# Reading one long helix: a minibinder on a terminase from Gemella

The target is a terminase from Gemella, shown here as a sequence that may be only one domain of the protein. Terminases are best known as the motors that pack viral DNA into capsids.

Target sequence: MKKFLLEKINQPDNILEIEKVNRYMQFVELIAKLKQDIKKQGVTIVVENGSQSYIKTHPAIAEISKLNTSMLAIERTWNFKVDYIEDINDDDLI

The starting design is a minibinder of 92 residues.

Starting design: DEGKELIDRKRRRNKRRYRRALRAVREAAANGDITEDQAEAKFLLIENRYEIARDLVELLEQVYEQMEERRRRRRRRRRRRRGGRGRRRGSH

Structure prediction before any mutation:
Amino acid sequence: MKKFLLEKINQPDNILEIEKVNRYMQFVELIAKLKQDIKKQGVTIVVENGSQSYIKTHPAIAEISKLNTSMLAIERTWNFKVDYIEDINDDDLI
Amino acid sequence: DEGKELIDRKRRRNKRRYRRALRAVREAAANGDITEDQAEAKFLLIENRYEIARDLVELLEQVYEQMEERRRRRRRRRRRRRGGRGRRRGSH
């Protein structure tokens, strides 16, 4: 993915664009690790608070959602000589 | 129920946005507004975004199902206690 993105962005010597691709790839890797944590621990976790216990959503799910939003922000900065074809209200992607 | 409806709404929204984005890129390529290389890059990003969004909805659906199972176990425990303590309500 990294090599492909660098080729298609068509700005191979722009250090700011290279840094954005590196950050995007770090987010992809973090999402993969968070999915593995969920696979090992389940989609919910048990929280004990004194004499009570309850289940809550695994916090990694919210982190994946935040990473996806950050990746979208990077994707919007990539100019392929065409503006975004349609404004798809970016805050609604999740 | 409300939890299932929320999940279904998110799934439908993800599919609508995915299809719209694909159509927009295809039309731009067909009109010559973008090159084939640019269209390929856009398709890759659209596919990756759709996969993440779909995976998130699937995770949320699993959360909903686990919380529903916990509620069913609680209702069974309450009905068993009411069945064994049905006279408890009548004592007050």
């Amino acid at each position: 993915m990294k090599k492909f993105l660098l080729e298609k962005i068509n700005q191979p010597d722009n250090i700011l664009e290279i840094e954005k691709v590196n950050r995007y790839m770090q987010f992809v890797e973090l999402i993969a690790k968070l999915k593995q944590d969920i696979k090992k621990q389940g989609v919910t976790i048990v929280v004990e608070n004194g004499s009570q216990s309850y289940i809550k959503t695994h916090p990694a799910i919210a982190e994946i959602s935040k990473l996806n939003t950050s990746m979208l922000a990077i994707e919007r900065t990539w100019n392929f000589k065409v503006d975004y074809i349609e404004d798809i209200n970016d805050d609604d992607l999740i | 129920d409300e939890g299932k409806e929320l999940i279904d709404r998110k799934r439908r929204r993800n599919k609508r946005r995915y299809r719209r984005a694909l159509r927009a890129v295809r039309e731009a390529a067909a009109n010559g507004d973008i090159t084939e290389d640019q269209a390929e890059a856009k398709f890759l990003l659209i596919e990756n975004r759709y996969e993440i969004a779909r995976d998130l909805v699937e995770l949320l659906e699993q959360v909903y199902e686990q919380m529903e199972e916990r509620r069913r176990r609680r209702r069974r425990r309450r009905r068993r206690r009411r069945g064994g303590r049905g006279r408890r309500r009548g004592s007050h």

Every structure and every outcome below was computed, and nothing was measured, so whether any of these designs really binds is unknown.

In the model, the binder's second helix does most of the work. At one end, its Asp37 and Glu40 form salt bridges with the target's Lys8, while Ala41 and Leu44 sit near the target's Phe4. In the middle, Leu45 meets Glu75, Trp78 and Phe80, and Arg49 pairs with Glu75. Further along, Leu56 and Leu59 lie against Ile38, Ile61, Ile64 and Ser65. At the far end, Val63, Gln66, Met67 and Arg70 reach the strands around Thr44 and Ile55. The first helix contributes less, mainly through Arg13 and Arg17 near Asp92.

## 1. Asp55Trp and Leu59Trp

Both edits fell on helix 2. Asp55 made a salt bridge with the target's Lys35, and Leu59 sat against Ile38 and Ile61. The variant was expected to be a far weaker binder than the starting design, which remained the best design so far. Neither tryptophan could be placed reliably in the model. Their bulk may not fit here, and Asp55Trp also removes the charge facing Lys35, but the two effects cannot be separated.

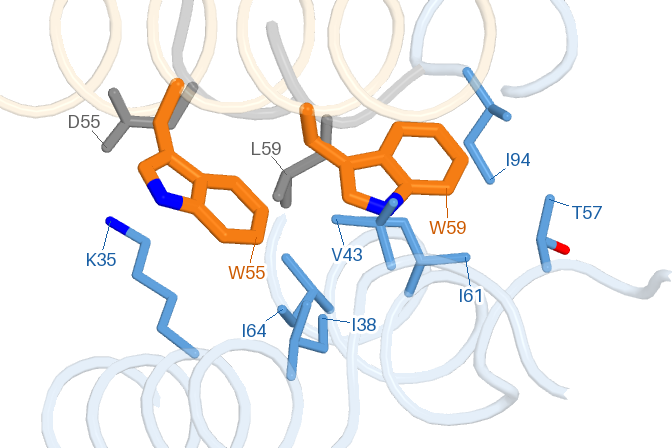
Close-up of Leu59Trp and Asp55Trp with target residues Lys35, Ile38, Ile61 and Ile64; old side chains are gray, new ones orange and target residues blue. Here and below, any dashes link polar atoms that lie close in one sampled model; some don't hold up in repeat predictions, and the text doesn't count them.

## 2. Arg20Lys and Gln66Tyr

Arg20, on helix 1, had no steady contact with the target. Gln66, near the end of helix 2, touched Val43 and Thr44 and hydrogen-bonded to Thr44. Together the edits were expected to reduce affinity, so the best design so far did not change. Lys20 still made no steady contact. Tyr66 touched Thr44 and Ile55 but lost the hydrogen bond, and neighboring Val63 and Met67 lost contacts too. Tyrosine's bulk may crowd this end of the helix.

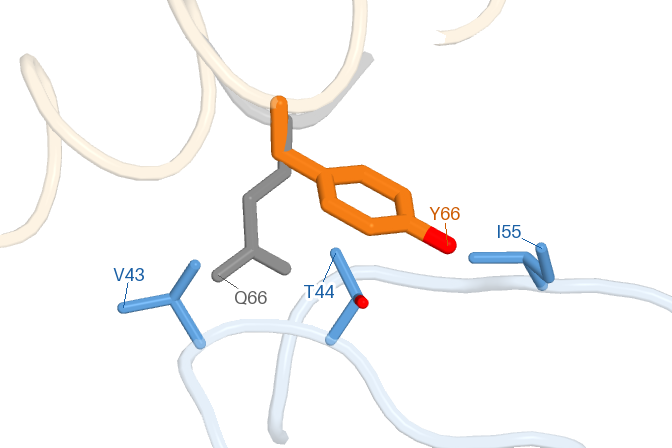
Close-up of Gln66Tyr with target residues Val43, Thr44 and Ile55.

## 3. Gln66Tyr

This variant carried the tyrosine alone, replacing the same Gln66 that touched Val43 and hydrogen-bonded to Thr44. It too was expected to be a weaker binder than the best design so far, which stayed in place. Tyr66 again met Thr44 and Ile55 without the hydrogen bond, while Val63 lost Thr44 and Thr57 and Met67 lost Lys56. The tyrosine is therefore enough to bring a predicted loss without any change at position 20.

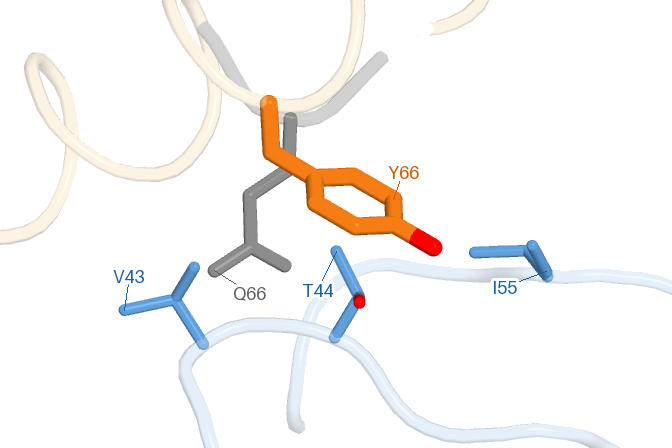
Close-up of Gln66Tyr as a single edit, with target residues Val43, Thr44 and Ile55.

## 4. Gln66Glu

The same glutamine, with its contacts to Val43 and Thr44, was replaced by glutamate, which is similar in size but negatively charged. Predicted affinity was about the same, and the best design so far was kept. Glu66 held the hydrogen bond to Thr44 but no longer touched Val43. A side chain of this size that can hydrogen-bond to Thr44 seems to suit the position, with or without a charge.

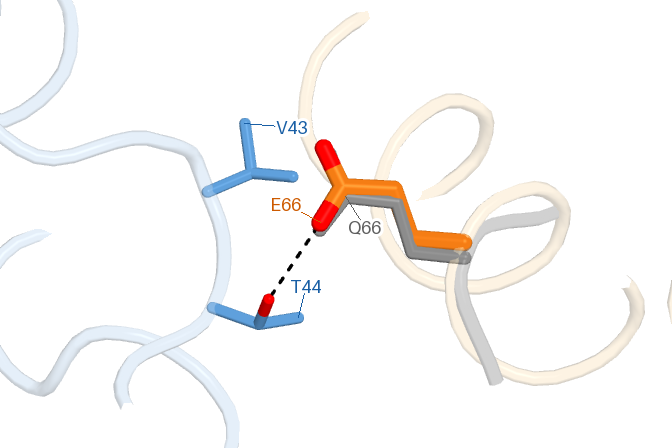
Close-up of Gln66Glu with target residues Val43 and Thr44.

## 5. Val25Leu

Val25 sits on helix 1 and had no steady contact with the target. Leucine there was expected to bind about as well, so the best design so far stood. Leu25 made no steady contact either. One nonpolar side chain replaced another away from the main interface, which probably explains the small effect.

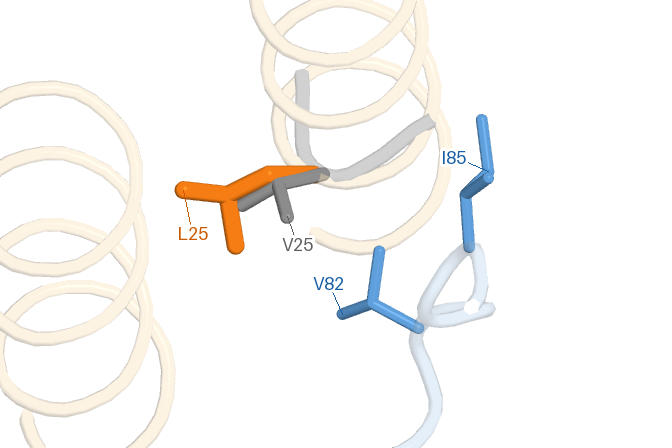
Close-up of Val25Leu with target residues Val82 and Ile85.

## 6. Leu60Gln

Leu60 lies on helix 2 beside the important Leu59, but it only grazed the target's Ile61. The edit was expected to enhance affinity, and this variant became the best design so far. Gln60 touched Leu93 and Ile94 at the target's C-terminal end, and the binder's Lys42 gained contact with Val82. Glutamine may suit this thinly covered spot better than leucine because it does not need to be buried.

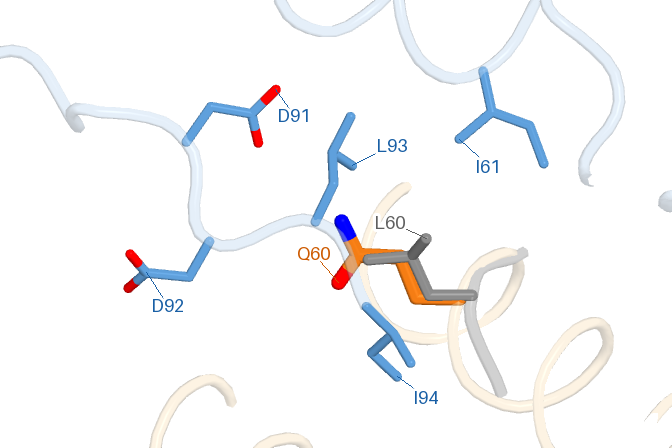
Close-up of Leu60Gln with target residues Ile61, Asp91, Asp92, Leu93 and Ile94.

## 7. Arg17Met and Leu45Val

In the best design so far, Arg17 on helix 1 touched Glu86, and Leu45 on helix 2 touched Tyr24, Glu75 and Trp78. With both edits, predicted affinity barely moved, and the variant was not carried forward. Met17 shifted to Ile88, while Val45 kept Glu75 and Trp78 but lost Tyr24. Valine is smaller than leucine yet still nonpolar, which may be why the change was tolerated.

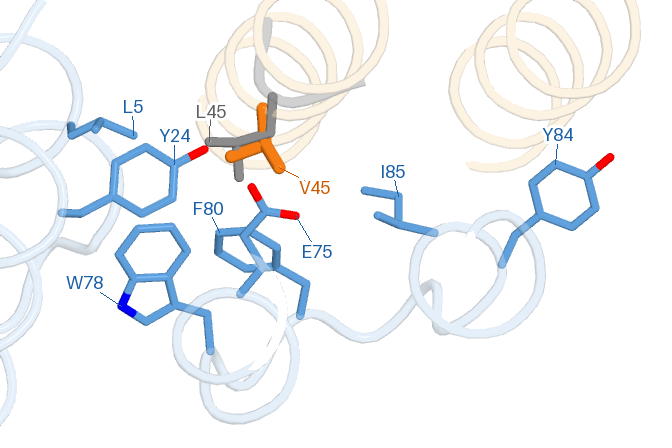
Close-up of Leu45Val with target residues Tyr24, Glu75, Trp78 and Phe80.

## 8. Asn48Asp

Asn48, on helix 2, sat against the target's Met1. Aspartate was expected to make a weaker binder, leaving the best design so far unchanged. Asp48 still touched Met1, but the binder's Leu45 lost Trp78 and Ile52 lost Met71. A negative charge is probably a poor neighbor for the nonpolar methionines here.

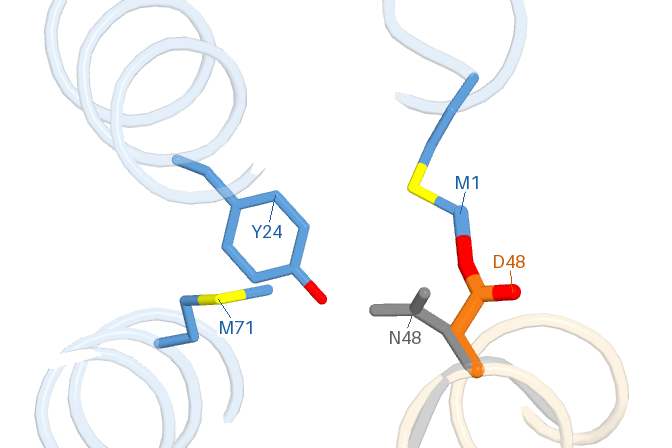
Close-up of Asn48Asp with target residues Met1, Tyr24 and Met71.

## 9. Leu59Val

Leu59 sat between the target's Ile38 and Ile61. Shortening it to valine was expected to reduce affinity by a large margin, and the best design so far was retained. Val59 kept Ile61 and reached Val43 but lost Ile38. Arg70 gained a hydrogen bond to the backbone of Ser53, which did not make up for the change. Valine is probably too small to fill the space that leucine occupies.

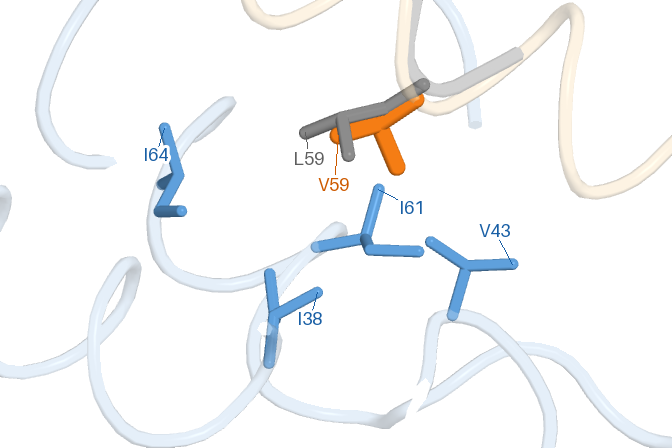
Close-up of Leu59Val with target residues Ile38, Val43, Ile61 and Ile64.

## 10. Leu45Met

Leu45 returned to the test, with its contacts to Tyr24, Glu75 and Trp78. Methionine was expected to give about the same affinity, so the best design so far held. Met45 kept Glu75 and Trp78 and lost Tyr24, just as valine had. Contact with Tyr24 seems dispensable while the side chain remains nonpolar.

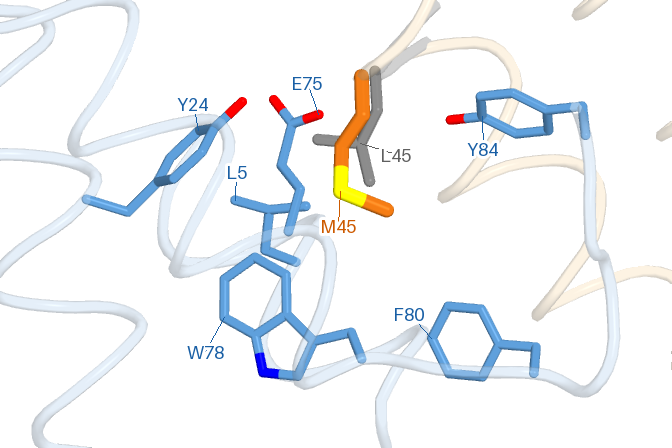
Close-up of Leu45Met with target residues Tyr24, Glu75, Trp78 and Phe80.

## 11. Ala41Ser

Ala41 lies on helix 2 against the target's Phe4, Lys8 and Phe80. Serine there was expected to make a weaker binder, and the edit was dropped. Ser41 kept Phe4 and Lys8 but lost Phe80, even as Arg49 and Gln66 gained contacts elsewhere. The added hydroxyl is polar, and it probably sits poorly between two phenylalanines.

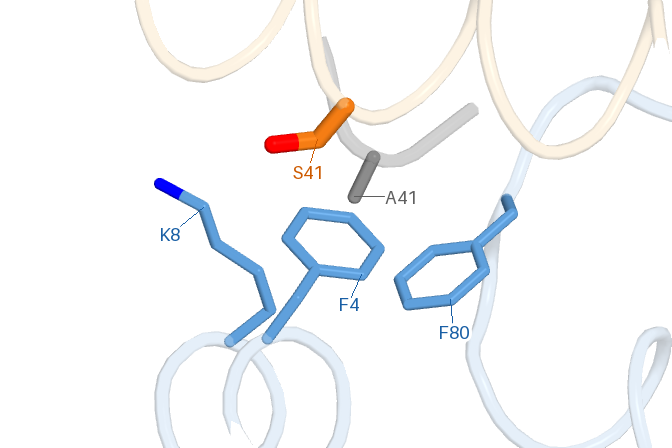
Close-up of Ala41Ser with target residues Phe4, Lys8 and Phe80.

## 12. Leu6Ala

Leu6, near the start of helix 1, only brushed the target's Asp92. Trimming it to alanine left predicted affinity about the same, and the best design so far stayed as it was. Ala6 made no steady contact, and Arg49 lost a hydrogen bond to Asn68. With so little contact to lose at position 6, a small effect is unsurprising.

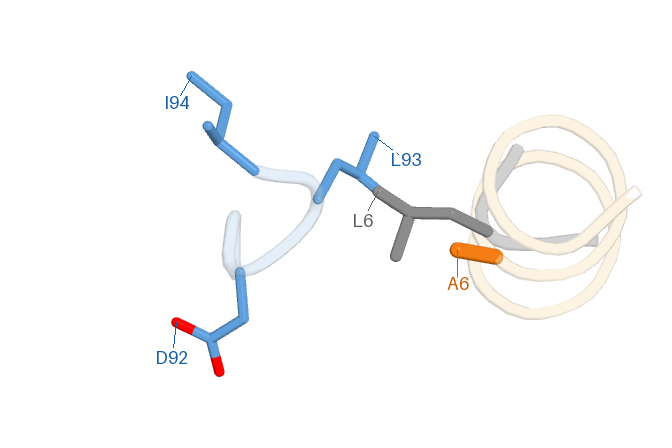
Close-up of Leu6Ala with target residues Asp92, Leu93 and Ile94.

## 13. Leu45Tyr

Here Leu45, still touching Tyr24, Glu75 and Trp78, became tyrosine. The variant was expected to be a far weaker binder than the best design so far, which did not change. Tyr45 hydrogen-bonded to Glu75 but lost Tyr24 and Trp78. The whole binder also shifted, and Asp37 and Lys42 lost contacts with Lys8 and Phe80. Tyrosine is probably too large for a place that accepted valine and methionine.

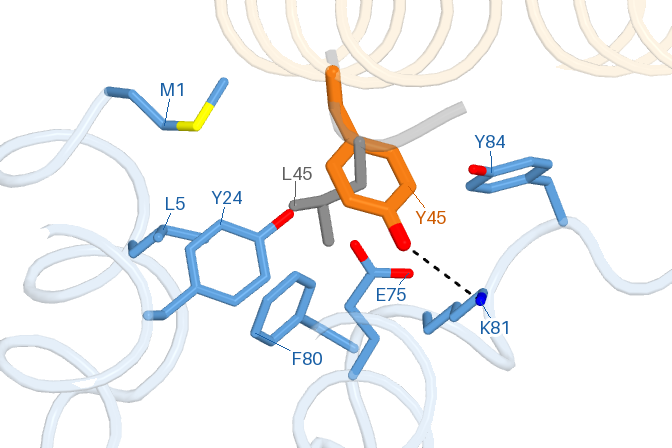
Close-up of Leu45Tyr with target residues Tyr24, Glu75, Phe80 and Tyr84.

## 14. Lys42Gln

Lys42, on helix 2, touched the target's Phe80 and Val82. Glutamine was expected to enhance affinity, and this variant became the best design so far, with Leu60Gln still in place. Gln42 kept both contacts and added a hydrogen bond to the backbone of Phe80. An uncharged side chain that can still hydrogen-bond may suit this mostly nonpolar patch better than lysine.

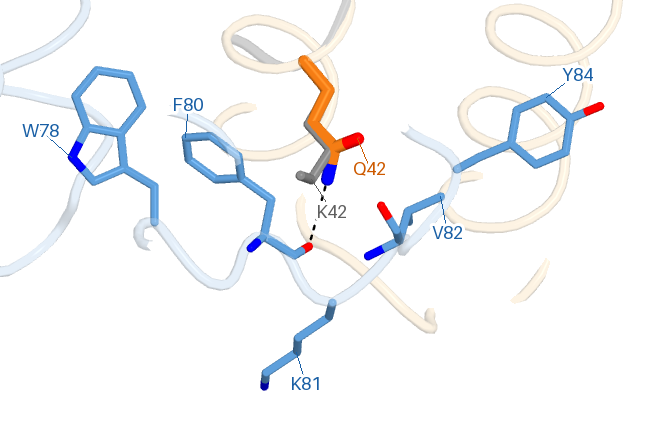
Close-up of Lys42Gln with target residues Trp78, Phe80, Lys81, Val82 and Tyr84.

## 15. Asp37Asn

Asp37, at the start of helix 2, formed a salt bridge with the target's Lys8. With asparagine, predicted affinity was about the same, and the best design so far was kept. Asn37 replaced the salt bridge with a hydrogen bond to Lys8. That bond, along with Glu40 nearby, may be enough to offset the lost charge.

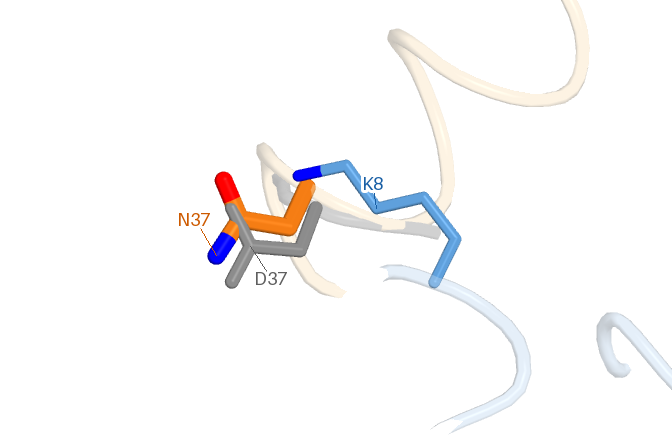
Close-up of Asp37Asn with target residue Lys8.

## 16. Arg17Pro and Arg20Tyr

Both edits were on helix 1. Arg17 made a salt bridge with Glu86 and a hydrogen bond to the backbone of Asp87, while Arg20 had no steady contact. The pair was expected to reduce affinity, so neither edit was kept. Pro17 still touched Glu86 but lost both polar links, while Tyr20 gained Tyr84. Proline generally disrupts helices, which may matter here, though the two edits were not tested apart.

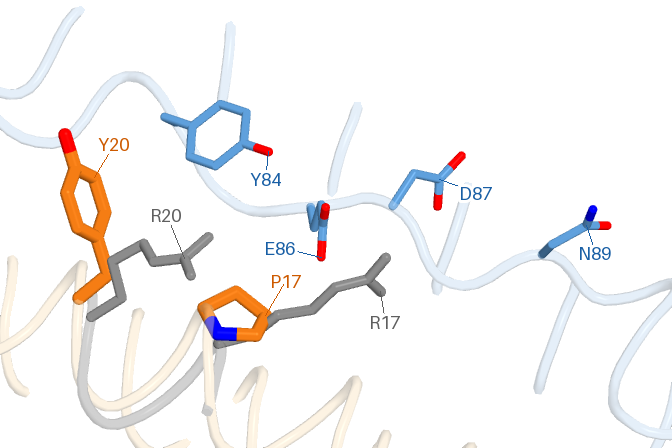
Close-up of Arg17Pro and Arg20Tyr with target residues Tyr84, Glu86, Asp87 and Asn89.

## 17. Ile52His

Ile52, in the middle of helix 2, touched the target's Asn68 and Met71. Histidine was expected to bind about equally well, and the best design so far remained. His52 lost both contacts and met Ile31 instead, while Gln42 lost its hydrogen bond to Phe80. The contacts alone do not explain why so much change cost so little.

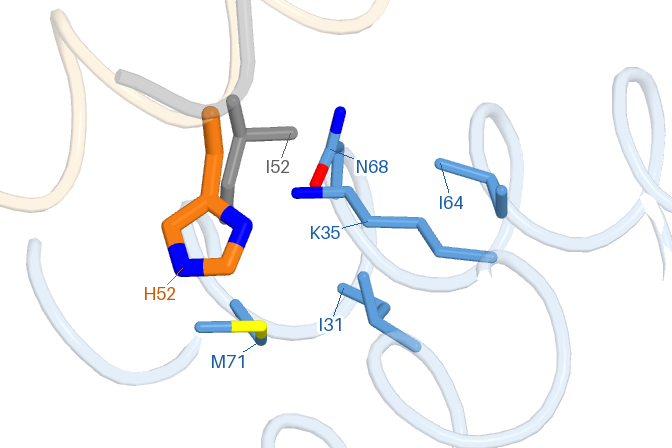
Close-up of Ile52His with target residues Ile31, Lys35, Asn68 and Met71.

## 18. Asn48Val and Arg49Gln

These neighbors sit on helix 2. Asn48 touched Met1 and hydrogen-bonded to Tyr24, while Arg49 touched Leu72 and Ile85 and formed a salt bridge with Glu75. Together the edits were expected to make a stronger binder, and the variant became the best design so far. Val48 kept Met1 but lost the hydrogen bond. Gln49 hydrogen-bonded to Asn68 and Glu75 and still touched Leu72. Nonpolar valine may suit Met1, but the gain belongs to the pair.

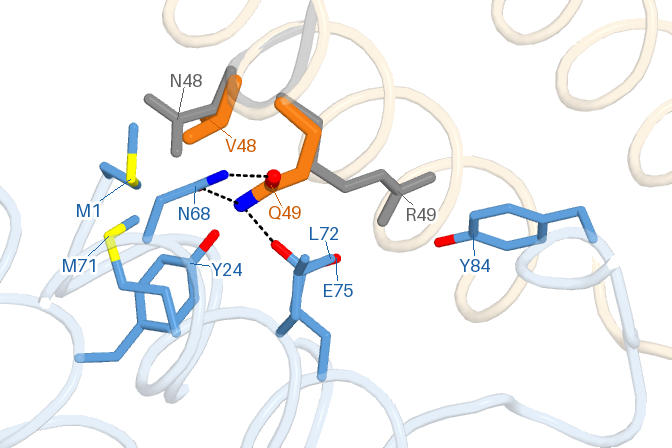
Close-up of Arg49Gln and Asn48Val with target residues Met1, Tyr24, Asn68, Leu72 and Glu75.

## What this target wants from a binder

The overall best was this last variant, which combines Leu60Gln, Lys42Gln, Asn48Val and Arg49Gln. It was expected to be a far stronger binder than the starting design.

Final design: DEGKELIDRKRRRNKRRYRRALRAVREAAANGDITEDQAEAQFLLIEVQYEIARDLVELQEQVYEQMEERRRRRRRRRRRRRGGRGRRRGSH

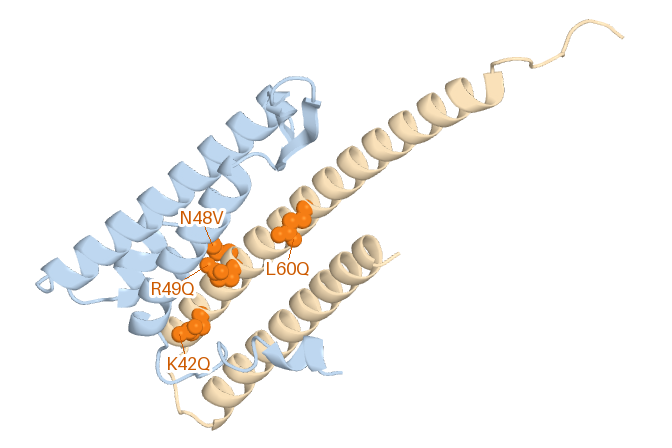
The whole final complex, with the target in pale blue, the binder in pale orange and the side chains that differ from the start shown as orange spheres.

The predictions favor a long helix whose side chains change character along its length. Position 59 carries much of the interface: leucine suits the space by Ile38 and Ile61, valine was much worse, and tryptophan fared badly alongside a second edit. Position 45 wants a nonpolar side chain of moderate size, since methionine was tolerated, as was valine in a paired edit, but tyrosine was not. At 41, near Phe4 and Phe80, small and nonpolar alanine was favored over serine.

Polar side chains matter where they have a partner. Position 37 can hold Lys8 with either aspartate or asparagine. Position 66 favors glutamine or glutamate, which reach Thr44, over bulky tyrosine. Glutamine was favored over lysine at 42, beside Phe80, and over leucine at 60, near the target's C-terminal end.

Other lessons are less certain. Aspartate at 48 looks unfavorable beside Met1, while valine there was favored only together with glutamine at 49. Asp55 pairs with Lys35, but it was never changed alone. On helix 1, positions 6 and 25 tolerated modest edits, and proline at 17 is best avoided, though it was tested only alongside another edit. Above all, the predictions warn against oversized aromatic side chains at 45 and 66, and against trimming the leucine at 59.